The target is a TonB C-terminal domain-containing protein from unclassified Acidobacteriota.

Target sequence: MATVTPRYPPLARDSGIVLIEVRVDTGGGVADAKVIRSARPFDKPALDAARRWTFRPARVRGTSVVTLAYIAFAFRQPVTVIPRSGSE

Starting nanobody, numbered sequentially along the chain: EVQLVESGGGLVQPGGSLRLSCAASGVTYPIFLSGWFRQAPGKGREFVATHARIDGRGRTNYADSVKGRFTISRDNAGNSVYLQMNSLRAEDTAVYYCLFIVLRGSSDERQDNYWGQGTQVTVSS

All structures and binding effects described here are computed, and none is measured.

Q: True or false: R59Q/I101Y changes the starting design's predicted binding very little.

A: False; predicted binding deteriorates. In CDR2, Arg59 hydrogen-bonds to target Ser15 and rests against Ile17, while Ile101 in CDR3 touches target Ala72. The variant has no reliable pose, so the shorter glutamine's reach and the tyrosine's bulk both remain suspects.

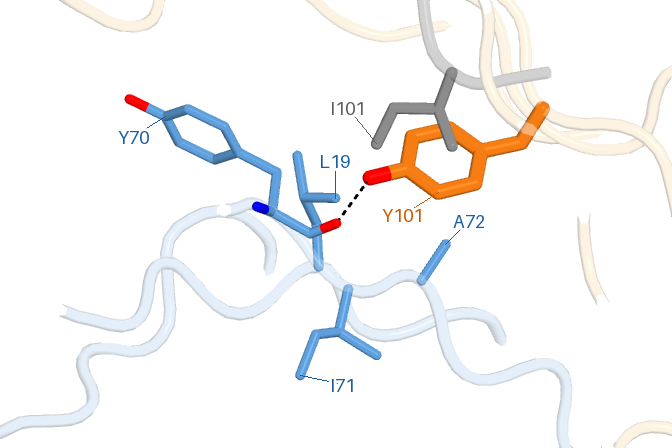
I101Y near target Leu19, Tyr70 and Ala72, with the old side chain gray, the new one orange and target residues blue. The close-ups each come from a single predicted structure, whose polar contacts are dashed; the text goes by what most predictions agree on, which may be fewer bonds.

Q: Is L33N predicted to bind more tightly or more loosely than the current lead, still the starting design?

A: Much more loosely. Leu33 in CDR1 lies against target Leu19, and with asparagine no dependable pose emerges. A polar amide probably suits this hydrophobic spot poorly.

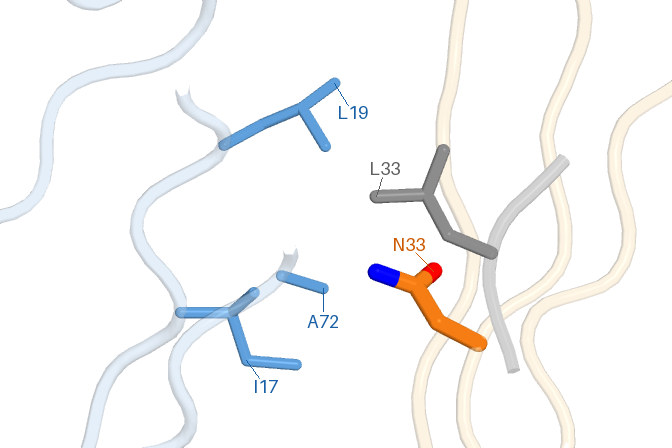
L33N beside target Ile17, Leu19 and Ala72.

Q: Should V102I be considered a predicted gain in binding?

A: No, it is neutral and is not kept. Neither side chain at this CDR3 position touches the target steadily. Binder Asp108 loses its hydrogen bond to the backbone of target Ala74, at no evident cost.

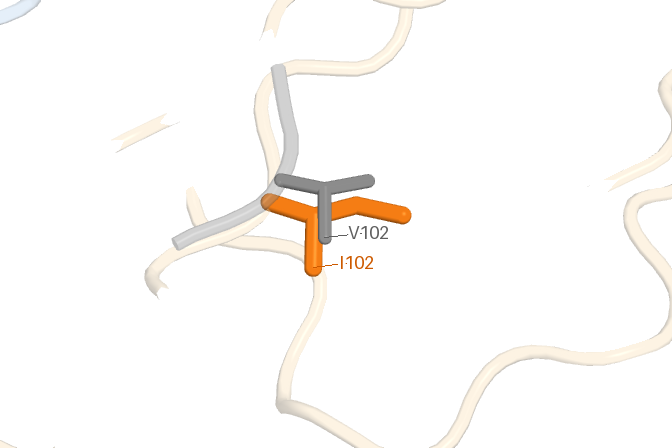
V102I, with no target residue near enough to draw.

Q: True or false: A52V/D108I leaves modelled binding much like the current lead's.

A: False; modelled binding weakens. Ala52 in CDR2 sits against target Ile17, and Asp108 in CDR3 contacts target Ala74. Valine adds bulk and isoleucine cannot make the aspartate's side-chain hydrogen bonds, but the pose is too uncertain to blame either.

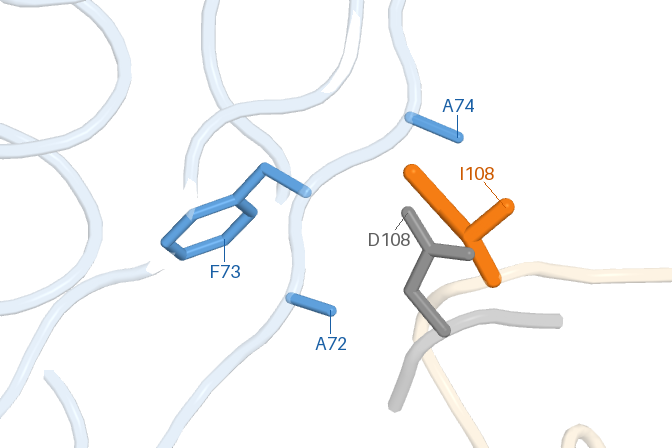
D108I near target Ala72, Phe73 and Ala74.

Q: Does D108Y give tighter or looser predicted binding?

A: Neither, so the lead stays. Tyrosine gives up the hydrogen bond to target Ala74 but spreads across Thr5, Pro6, Phe73 and Ala74. The aspartate therefore appears dispensable, and covering more surface brings no clear benefit.

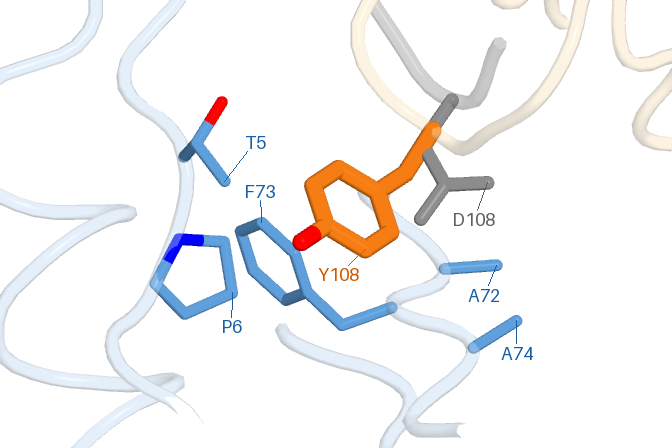
D108Y among target Thr5, Pro6, Phe73 and Ala74.

Q: Does E109M/Q111I count as a computed gain in binding?

A: No, it is a loss. In CDR3, Glu109 hydrogen-bonds to target Thr3, while Gln111 lies along target Ile71 and Ala72 and bonds to the latter's backbone. Both replacements remove polar groups, though without a trustworthy pose their effects cannot be separated.

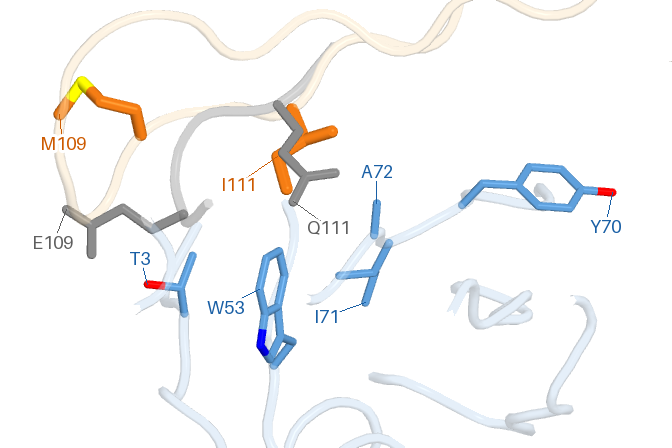
E109M/Q111I near target Thr3, Trp53, Ile71 and Ala72.

Q: True or false: Q111V/N113W has little effect on predicted binding.

A: False; predicted binding declines. Gln111 and Asn113 in CDR3 hydrogen-bond to the backbone of a target strand, at Ala72 and Tyr70 respectively. Hydrophobic replacements may disturb this pairing, but the variant's placement is uncertain.

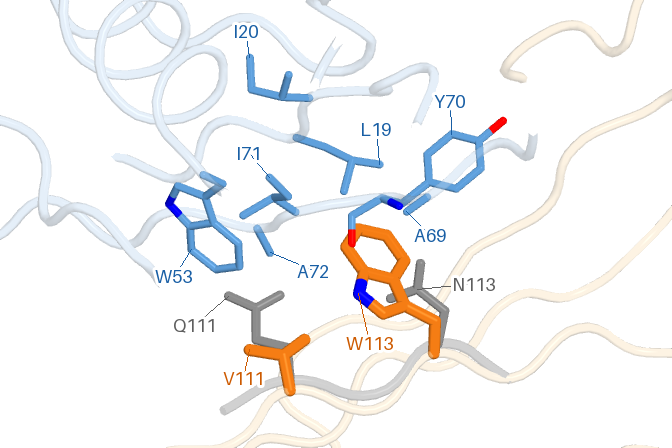
Q111V/N113W laid onto the earlier design's pose, near target Tyr70, Ile71 and Ala72.

Q: Is E109A expected to bind more tightly or more loosely?

A: About equally well, and it is set aside. Alanine still touches target Thr3 but loses the hydrogen bond. The glutamate's charge and length seem to add little here.

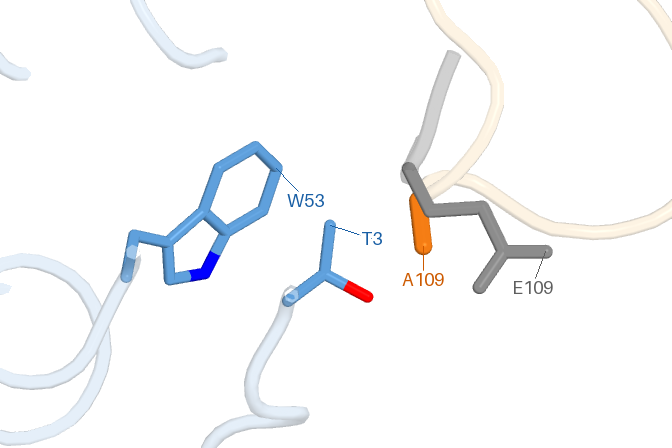
E109A near target Thr3 and Trp53.

Q: Should F32I be classed as a predicted gain in binding?

A: No, it is neutral, and the lead is unchanged. Phe32 in CDR1 covers target Ile17, Ala72 and Ala74, whereas isoleucine only grazes the first two. The aromatic ring is apparently unnecessary.

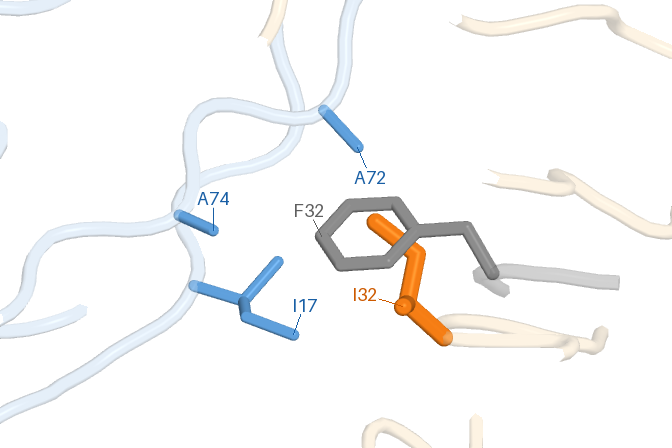
F32I facing target Ile17, Ala72 and Ala74.

Q: True or false: F32L makes little difference to computed binding.

A: False; computed binding improves, and this variant becomes the current lead. Leucine keeps only the contact with target Ala72. Elsewhere, binder Arg59 gains a salt bridge with target Asp14 and binder Glu109 reaches target Trp53, while binder Asp108 loses its bond to target Ala74. Leucine may let the loops settle better; since isoleucine brings no gain, shape probably matters alongside size.

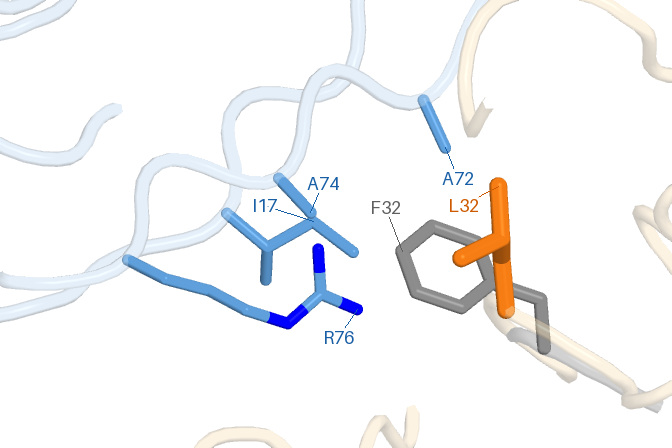
F32L near target Ile17, Ala72, Ala74 and Arg76.

Q: Is I54F/Q111F predicted to bind more tightly or more loosely than the new lead?

A: Far more loosely. Ile54 in CDR2 nestles against target Ser15, Gly16, Ala74 and Arg76, and Gln111 bonds to the backbone of target Ala72. Either ring could crowd its site, and phenylalanine lacks glutamine's amide, but no convincing pose emerges to settle the cause.

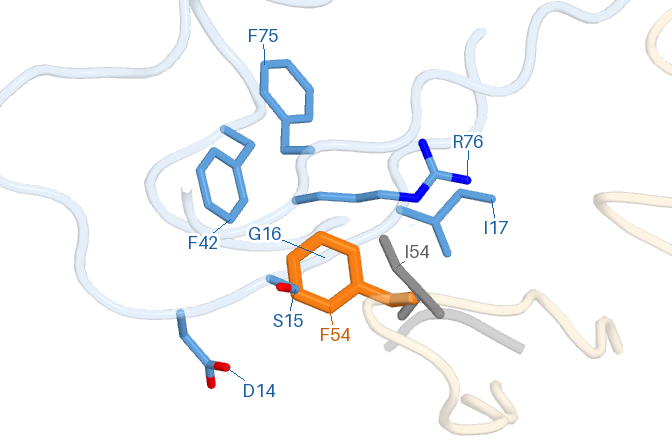
I54F laid onto the earlier design's pose, near target Ser15, Gly16 and Arg76.

Q: Does D55W qualify as a modelled gain in binding?

A: No, it is a large loss. Asp55 in CDR2 hydrogen-bonds to target Ser15, whereas tryptophan simply leans on Ser15, Phe75 and Arg76. Binder Ile54 loses touch with target Ala74 and Arg76, and binder Arg59 loses its salt bridge to target Asp14. The large ring seems to displace its neighbours from these polar target loops.

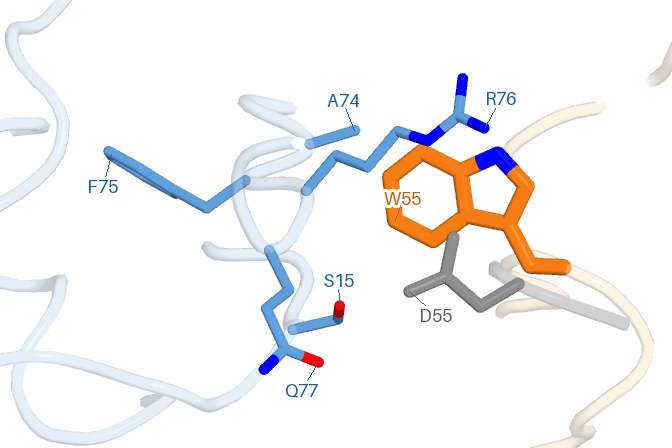
D55W beside target Ser15, Phe75 and Arg76.

Q: True or false: E109N/Q111W barely alters predicted binding.

A: False; predicted binding falls sharply. In the current lead, Glu109 touches target Thr3, Thr5 and Trp53 and hydrogen-bonds to Thr5, while Gln111 holds the backbone of target Ala72. The variant cannot be placed reliably. Alanine's earlier neutrality at 109 makes the bulky Trp111 the likelier cause, though this is not isolated.

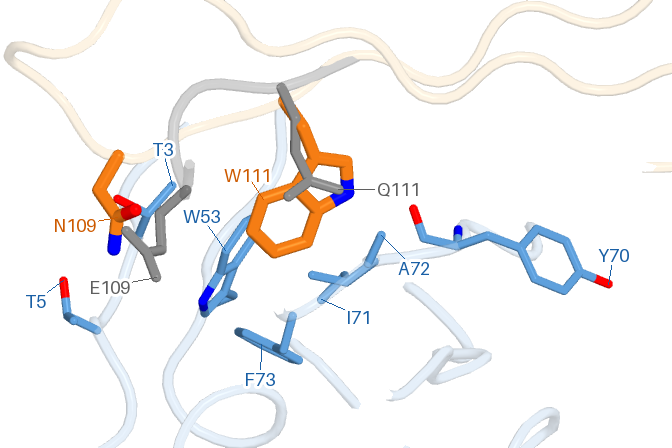
E109N/Q111W laid onto the earlier design's pose, near target Thr5, Trp53 and Ala72.

Q: Does I101M/E109Y tighten or loosen computed binding?

A: It loosens it greatly. Met101 adds target Leu19 and Ile71 to isoleucine's contacts with Tyr70 and Ala72. Tyr109 gains target Pro6 and Phe73 but gives up Thr3 and the bond to Thr5. Meanwhile, binder Asp108 loses a salt bridge to target Arg76, and binder Asn113 stops resting on target Tyr70. Together, the new side chains may push CDR3 out of position.

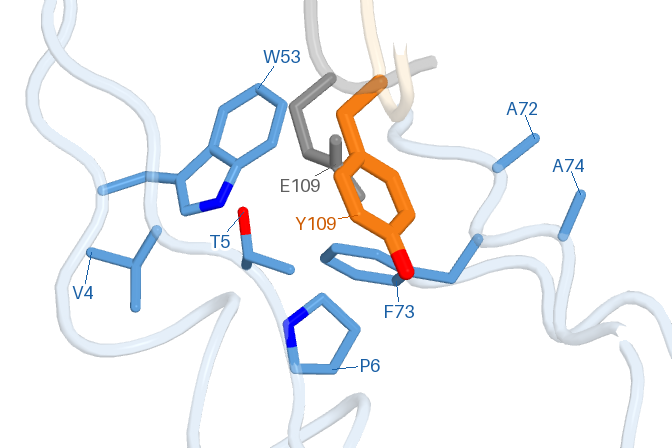
E109Y among target Thr5, Pro6, Trp53 and Phe73.

Q: Should G58P/E109L be considered a predicted gain in binding?

A: Yes, and both changes enter the current lead. Leu109 keeps the contacts with target Thr3, Thr5 and Trp53 and adds Phe73, although the hydrogen bond to Thr5 goes, as does binder Arg59's salt bridge to target Asp14. Position 58 makes no steady target contact before or after. Leucine may suit this partly aromatic patch, and proline may stiffen CDR2, but neither is tested alone.

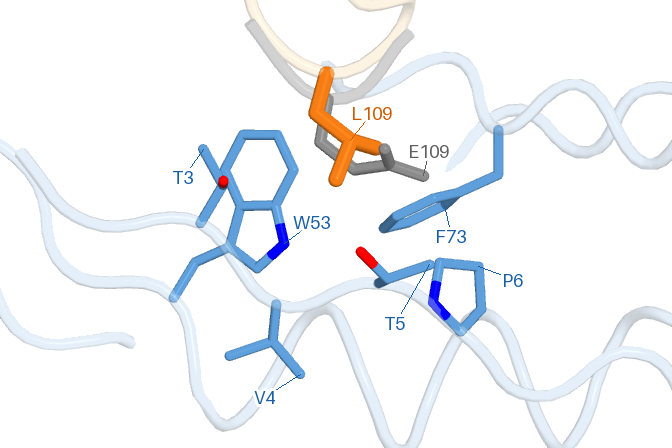
E109L among target Thr3, Thr5, Trp53 and Phe73.

Q: True or false: L32F changes the current lead's modelled binding very little.

A: False; modelled binding deteriorates badly. Leu32 now touches target Ile17 and Ala72, while the restored phenylalanine touches Ala72 and Ala74. Binder Gln111 gains contact with target Ala72, but binder Ala52 separates from target Ile17. This again suggests that the ring hinders the fit of neighbouring residues.

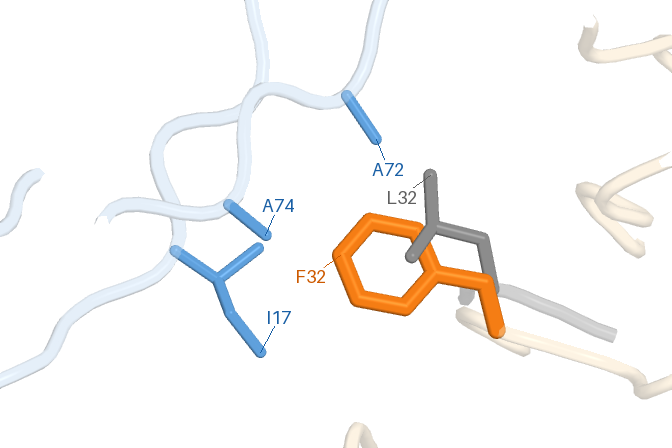
L32F facing target Ile17, Ala72 and Ala74.

Q: Is L32Q/S107N predicted to bind more tightly or more loosely than the current lead?

A: More tightly, and both changes are kept. Gln32 leaves target Ile17 but stays against Ala72 and hydrogen-bonds to its backbone. Position 107 in CDR3 has no steady target contact as either residue. Binder Arg110 gains target Met1, while binder Asp108 loses its salt bridge to target Arg76 and binder Leu109 leaves target Phe73. The new hydrogen bond is a plausible reason for the gain, though Asn107 may contribute indirectly.

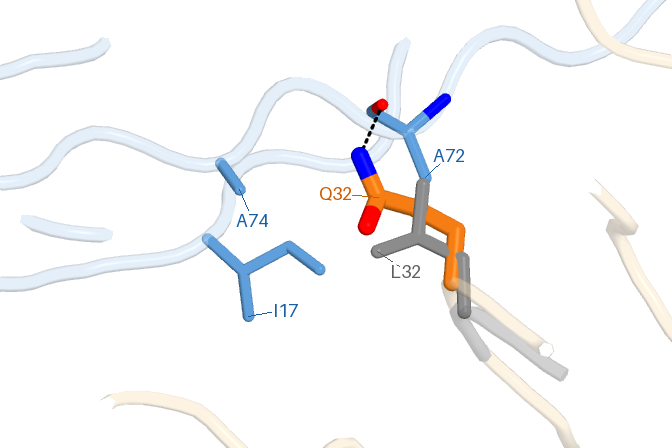
L32Q near target Ile17, Ala72 and Ala74.

This variant is the best overall. It carries F32Q/G58P/S107N/E109L, has a confidently modelled interface and is predicted to bind far better than the starting design.

Final sequence: EVQLVESGGGLVQPGGSLRLSCAASGVTYPIQLSGWFRQAPGKGREFVATHARIDGRPRTNYADSVKGRFTISRDNAGNSVYLQMNSLRAEDTAVYYCLFIVLRGSNDLRQDNYWGQGTQVTVSS

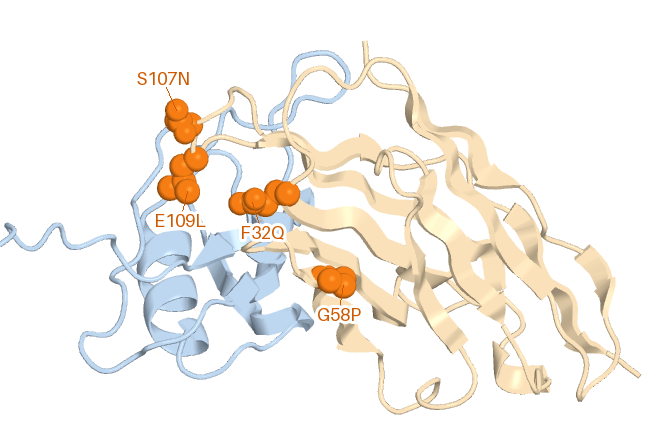
The final complex, with the target pale blue, the binder pale orange and side chains that differ from the start as orange spheres.

The predictions favor a binder that hydrogen-bonds to the target's strand backbone, with Gln32 and Gln111 at target Ala72 and Asn113 at target Tyr70. Around these bonds they favor hydrophobic cover: Leu33 over target Ile17 and Leu19, Ala52 against target Ile17, Ile101 at target Tyr70 and Ala72, and Leu109 by target Thr5 and Trp53. Framework residues Phe37 and Trp115 on target Tyr70, and Phe47 on target Ile36, extend that cover but are never varied. Near target Ser15 and Arg76, the favored arrangement is Ile54 flanked by polar partners, with Asp55 bonding to both and Arg59 to Ser15.

The predictions disfavor asparagine at binder position 33, phenylalanine at 32 and tryptophan at 55. Hydrophobic replacements for Gln111 also look risky, although each comes paired with another change. Overall, the modelled interface favors side chains that fit without disturbing their neighbours over larger ones that merely touch more of the target.